# Edits to a nanobody against a PqqD family protein

Target, a bacterial PqqD family protein: MSDNESGTPRAKWSRSQRFRLTPAGRDAGNSYRQDIVASRAEAGRKSFDEARGAWAARLALEPTDGLYLGELLEAPRTIQEIVAALDGCGPQRSDVRPAIERLVHVRMMELVEPPPAPPAPRWRW

Starting nanobody, numbered sequentially along the chain: QVQLQESGGGLVQPGGSLRLSCAASGRIESDDRMSWFRQAPGKEREFVATARSDGGKTFYADSVQGRFTVSRDNAKNTVYLQMNSLKPEDTAVYYCAIKDSQMPILFPGYWGQGTQVTVSS

Predicted complex (target, then binder):
């Protein structure tokens, strides 16, 4: 039995649901972008890996989380859009959904359009 | 630094077609990908399509699947978006973006300036 931030049982997200950054997630994603831009101006691949590791350690996140947060900086996306965007970038397809679930749990990401409440029975009209 | 220039936008009637181009100048790691986004007035920017430099899978937003085709010419560092069966809801400024495998899409320098597509009778 898994627990989540809302306390509800784990729900199956629909294919069309999009995610966006919370304010904390946006701050984290912007700092990742800033650190990576700075590392490319200074030195090659070694400085880049060091900047990513330092960023993750500072925020108690995983280094690959910067990629997930970064994909949402400019637009909300579905999980499938994130998977496609990151194919060949290190994360495997199977890694993406669990990472998004974790980032939602720690309030870096949120659903853009939560499911509507079930309609009341019409007999109560 | 990378510079991106979109072109090919214009006014077209519903059901028509347009082909957008986005040329990248400068050099990025060989494992990059180029994406199209669009933004209609009063709406958030949305993802449209992506193509990879290694010839990997293309990917499309559900709203354009089957109507739009993204393709890439690596020799020219150019990505194309063939838009068929255009609808008024496709009206937007279309943006090209590029990233390598380890960087998020960044602005500026990693985004084009946009090209207007207007679908109207």

The structures and binding changes below come from a computer model's assessment of each variant's interface, not from measurement.

## I105S/Y110L

I105S/Y110L caused a large predicted loss against the starting design, which remained the template (the best design so far). In the binder's CDR3, I105 had grazed target R33, E71 and R77, and Y110 had grazed target R40. The variant could not be placed reliably, and such light contacts did not explain why.

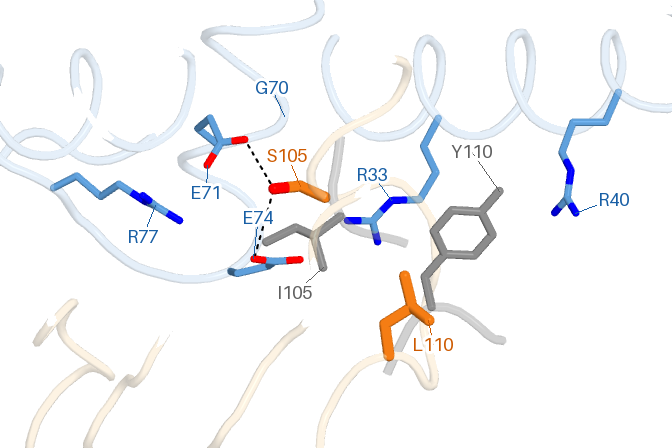
I105S/Y110L near target R33, R40, E71 and R77, with old side chains in gray, new ones in orange and target residues in blue. Each close-up shows one of several predicted models, with close polar atoms joined by dashes; the text goes by what most predictions agree on, which may be fewer bonds.

## I105Y

With I105Y, predicted binding was greatly reduced, and the edit was dropped. No dependable binding geometry emerged. The larger phenol side chain may have been hard to accommodate near target R33 and E71 in the starting pose.

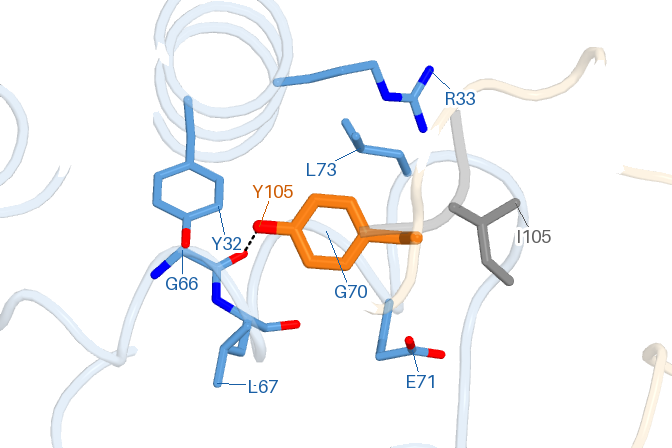
I105Y with target Y32, R33, L67 and E71.

## P108Y

P108Y gave a predicted gain and became the template. The CDR3 proline had made no consistent target contact, whereas tyrosine reached lightly to E74 and R77 in a target loop. The pose shifted, and binder Q102 and P104 lost their packing on target F48 and G70, respectively. The benefit may have come from tyrosine's reach or from releasing proline's constraint on the backbone.

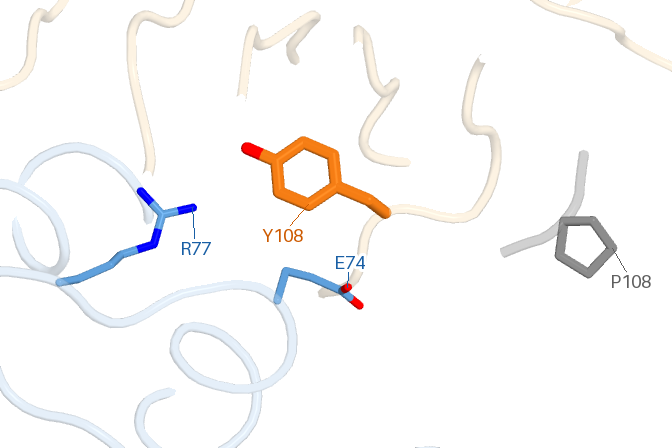
P108Y with target E74 and R77, the old binder laid onto the new pose.

## L106I/F107E

L106I/F107E was strongly disfavored by the calculation and was discarded. In CDR3, L106 had brushed target L67, G70, E71 and C89, while F107 had rested on R33 and V37 of a target helix. The variant's position was uncertain. Replacing a packed ring with a carboxylate was a plausible cause, although the edits were not separated.

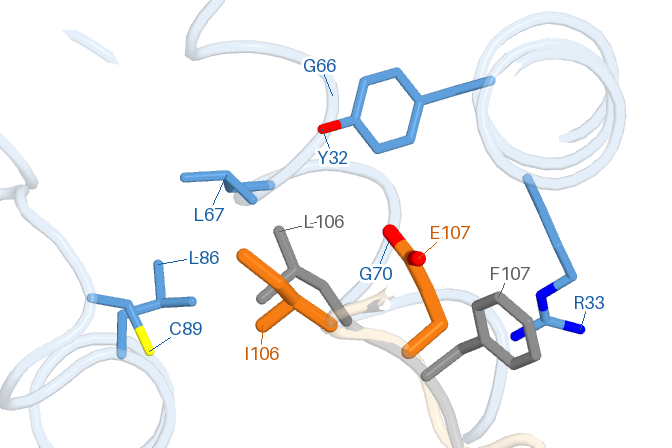
L106I/F107E with target Y32, R33, L67 and C89.

## F59K

F59K produced a large predicted loss, leaving the template unchanged. The CDR2 phenylalanine had lain against Q80, E81 and A84 on a target helix, and the lysine variant had no reliable pose. Despite the nearby glutamate, this site appeared to need nonpolar packing more than a positive charge.

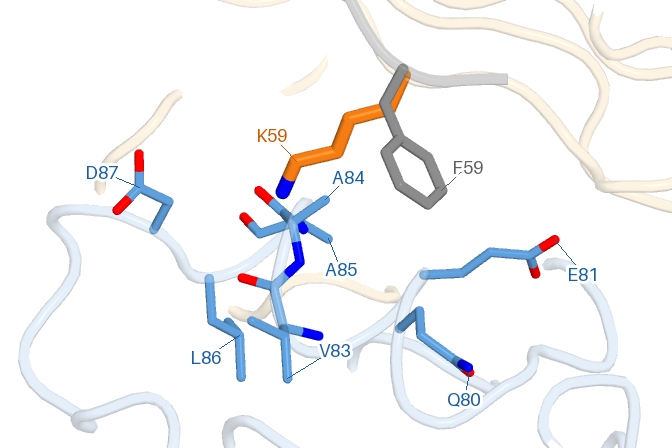
F59K with target Q80, E81 and A84, the variant laid onto the earlier design's pose.

## R33Y

The R33Y variant was predicted to bind much more weakly and was set aside. Binder R33, in CDR1, had hydrogen-bonded to the backbone of target D87. With tyrosine, the complex could not be modelled with confidence, possibly because a phenol cannot match arginine's reach and ability to donate hydrogen bonds to backbone carbonyls.

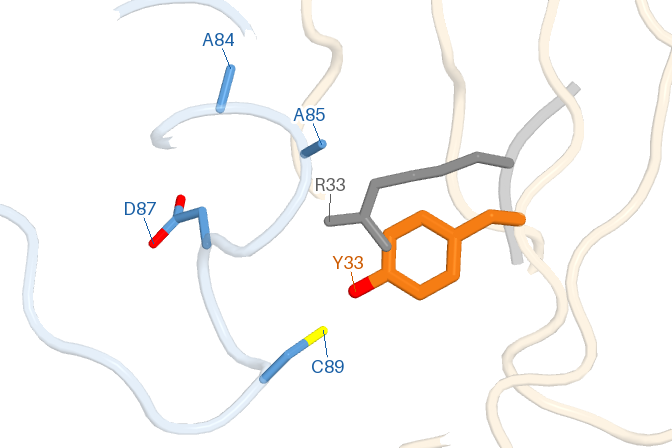
Binder edit R33Y with target A85, D87 and C89.

## F59V/I105M/L106T/F107W

F59V/I105M/L106T/F107W left predicted binding essentially unchanged and was not adopted. Binder V59 kept only A84 of the target residues that F59 had covered, and M105 lost isoleucine's light contact with target I36. T106 settled against target L67, and W107 lay on target R33 and I36 instead of R33 and V37. Nonpolar side chains at 59 and 107 thus seemed acceptable, though opposing effects may have cancelled.

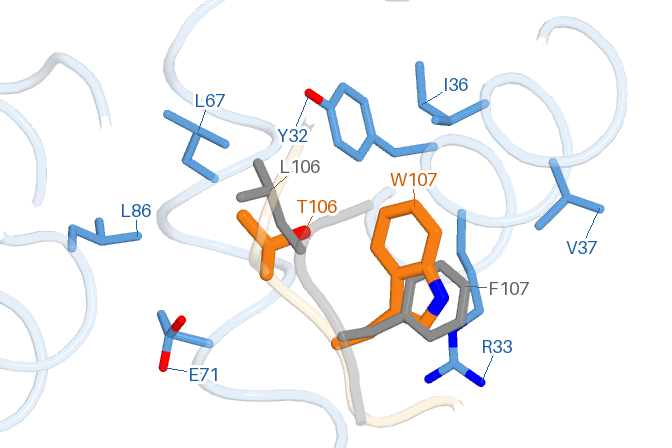
L106T/F107W with target R33, I36, V37 and L67.

## M103Y

Predicted binding was improved by M103Y, which was carried forward. Both methionine and tyrosine at this CDR3 position packed against target F48, and binder Y108 now sat firmly on target E74. A ring may have fitted the aromatic F48 better, or helped indirectly by settling the loop.

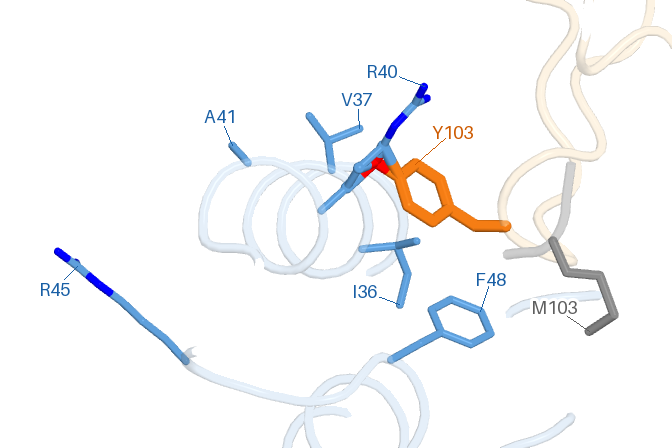
M103Y with target V37, R40 and F48.

## I105F

I105F made no appreciable difference to predicted binding, so the template was retained. Phenylalanine kept isoleucine's contact with target I36 and added target Y32, without evident benefit. Unlike tyrosine earlier, this ring was tolerated, which could reflect either its missing hydroxyl or the changed template.

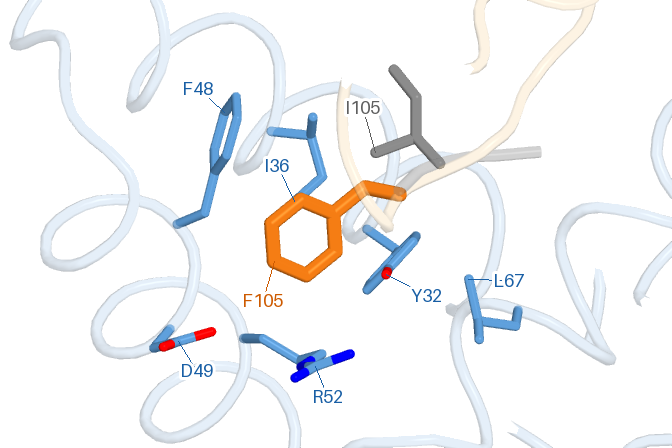
I105F with target Y32, I36 and F48.

## P104E/I105F

P104E/I105F was favored by the calculation and became the template. Binder E104 packed on target F48 as proline had, while position 105 moved from target I36 to C89. Nearby contacts were rearranged: the Q102 backbone hydrogen-bonded to target R40, Y103 exchanged target F48 for V37, L106 gained target Y32, and Y108 loosened from target E74. Since I105F alone had been neutral, the gain probably required P104E, alone or in combination, perhaps because removing proline let CDR3 reshape.

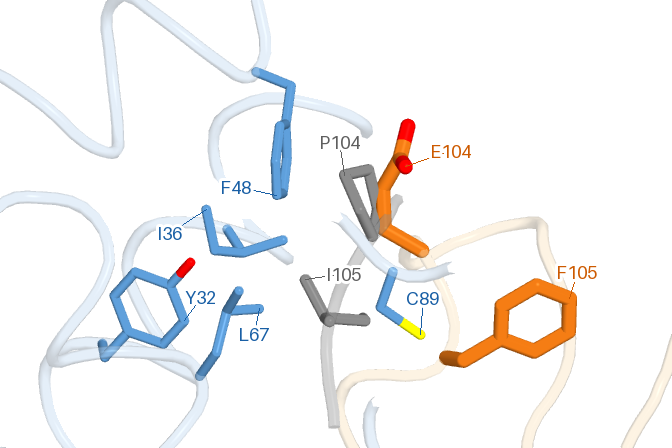
P104E/I105F with target I36, F48 and C89.

## E104R

Predicted binding was about the same with E104R, and glutamate was kept. Both side chains leaned on target F48. This indifference to charge reversal suggested that the aliphatic stem or the backbone mattered more than the charged tip.

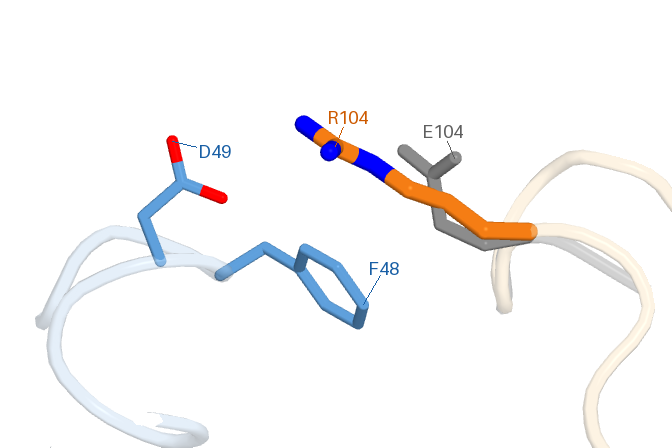
E104R with target F48 and D49.

## D31F/Q102E/Y103L/G109S

The D31F/Q102E/Y103L/G109S variant was predicted to bind more tightly and replaced the template. Binder positions 31 (CDR1) and 109 (CDR3) had no stable target contact before or after. E102 lost the backbone hydrogen bond to target R40 and only grazed it, while L103 preserved the packing on target V37 and R40, so a ring was not required there.

Elsewhere, binder K57 formed a salt bridge with target D87, Y108 returned to target E74, and L106 left target Y32 and I36. The new contacts may have contributed, but no single edit could be credited.

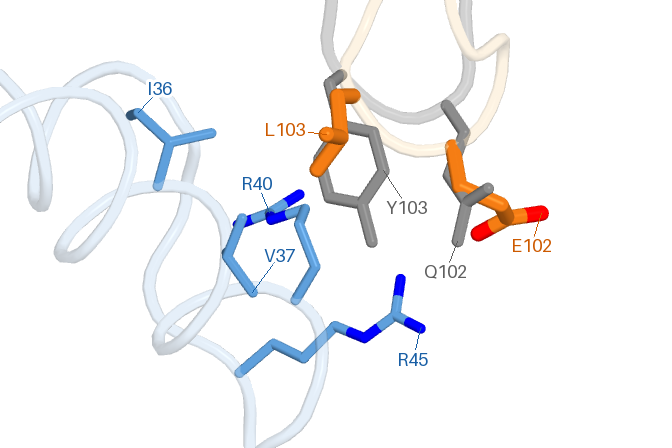
Y103L/Q102E with target I36, V37 and R40.

## R33K/F59K/L106T/F107V

A large predicted loss followed R33K/F59K/L106T/F107V, which was rejected. In the template, binder R33 hydrogen-bonded to the backbone of target A85 and D87, and F59 covered target Q80, E81 and A84. L106 rested on target F48 and L67, and F107 on target Y32, R33, I36 and L73. The variant had no trustworthy pose. F59K had been very damaging by itself and may have been sufficient here.

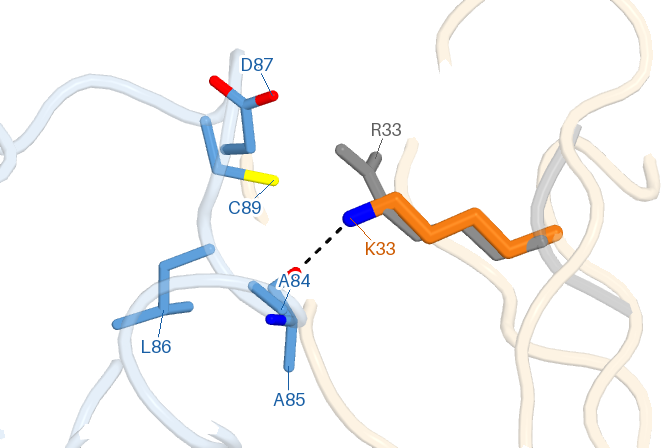
Binder edit R33K with target A85, D87 and C89.

## K57N/L103V/E104D/Y108D

K57N/L103V/E104D/Y108D sharply reduced predicted binding and was not kept. In CDR2, N57 lost the salt bridge to target D87. The shorter V103 left target V37 and R40 and only skimmed F48, against which D104 still packed. D108 traded packing on target E74 for a salt bridge with target R33.

The pose shifted, breaking the hydrogen bond from binder R33 to target D87, the salt bridge from framework R45 to target E74, and the packing of framework F47 on target R77. New contacts with E74 from binder F37 and S109 apparently did not compensate.

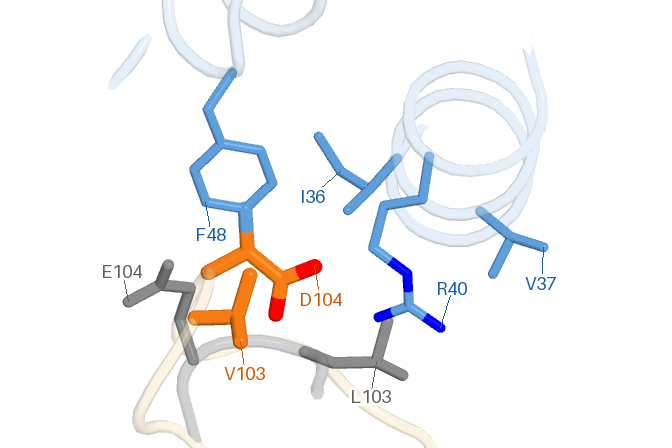
E104D/L103V with target V37, R40 and F48.

## F107V

F107V was disfavored by the calculation, and the template stood. Valine kept target Y32 and R33, added G70 and made a backbone hydrogen bond to target R33, but no longer reached I36 or L73. Binder Y108 left target E74, and the salt bridge from binder R45 to E74 gave way to a hydrogen bond to its backbone. Although framework F37 gained target E74 and R77, valine seemed too small to span the helical surface that phenylalanine had covered.

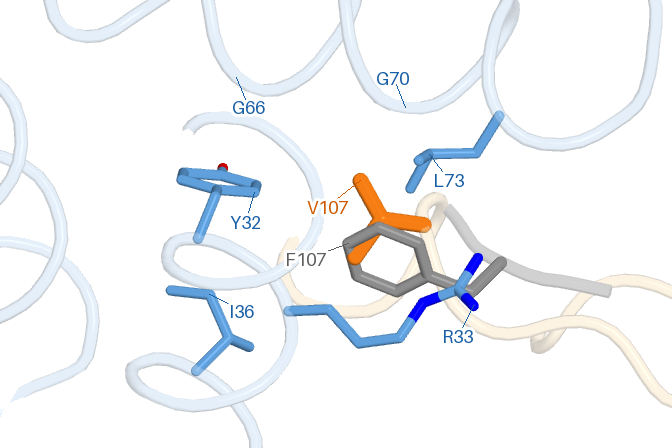
F107V with target Y32, R33, I36 and L73.

## F107G

F107G also gave a predicted loss and was not adopted. Without a side chain, the position only skimmed target R33, G70 and E74. A new backbone hydrogen bond from binder L106 to target R33 did not offset the change, again suggesting that nonpolar bulk mattered at 107.

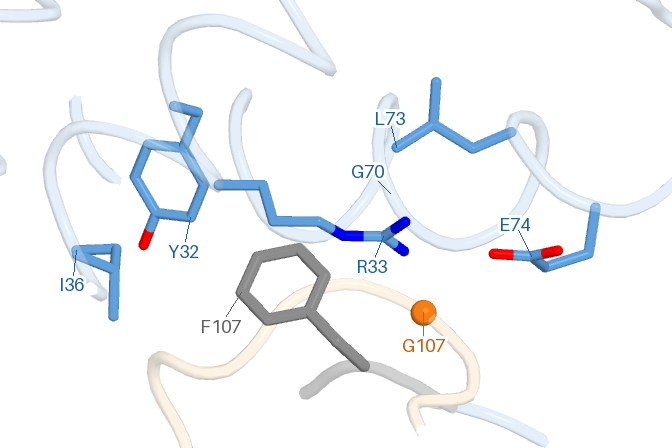
F107G with target Y32, R33, I36 and L73.

## Final design and target preferences

The best design carried D31F/Q102E/M103L/P104E/I105F/P108Y/G109S relative to the start. It showed a large predicted gain, and its interface was modelled with confidence.

Final sequence: QVQLQESGGGLVQPGGSLRLSCAASGRIESFDRMSWFRQAPGKEREFVATARSDGGKTFYADSVQGRFTVSRDNAKNTVYLQMNSLKPEDTAVYYCAIKDSELEFLFYSYWGQGTQVTVSS

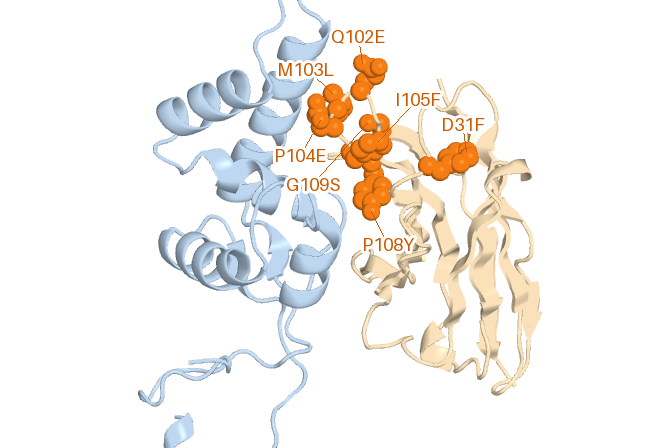
The final complex, with the target in pale blue, the binder in pale orange and side chains that differ from the start as orange spheres.

The predictions favored nonpolar CDR3 packing against the target's helices: a large aromatic at binder 107 over target Y32, R33, I36 and L73, and leucine or tyrosine at 103 by target V37 and R40. Tyrosine was preferred to proline at 108, beside target E74. Position 104 accepted either charge against target F48, and L106 filled in by target F48 and L67.

Around target D87, the favored design used binder R33 for backbone hydrogen bonds and R52 and K57 for salt bridges, with nonpolar F59 on the adjacent target helix. Further salt bridges joined binder K99, R45, E44, E46 and D62 to target E71, E74, R20, R18 and R15, respectively, while framework F37, F47 and W111 packed along target E74 to E81. These further contacts and R52 were never tested by edits.

The predictions argued against lysine at binder 59, tyrosine at 33, small side chains at 107 and, on the starting template, tyrosine at 105. Glutamate at 107 and aspartate at 108 were also suspect, although each appeared only alongside other edits.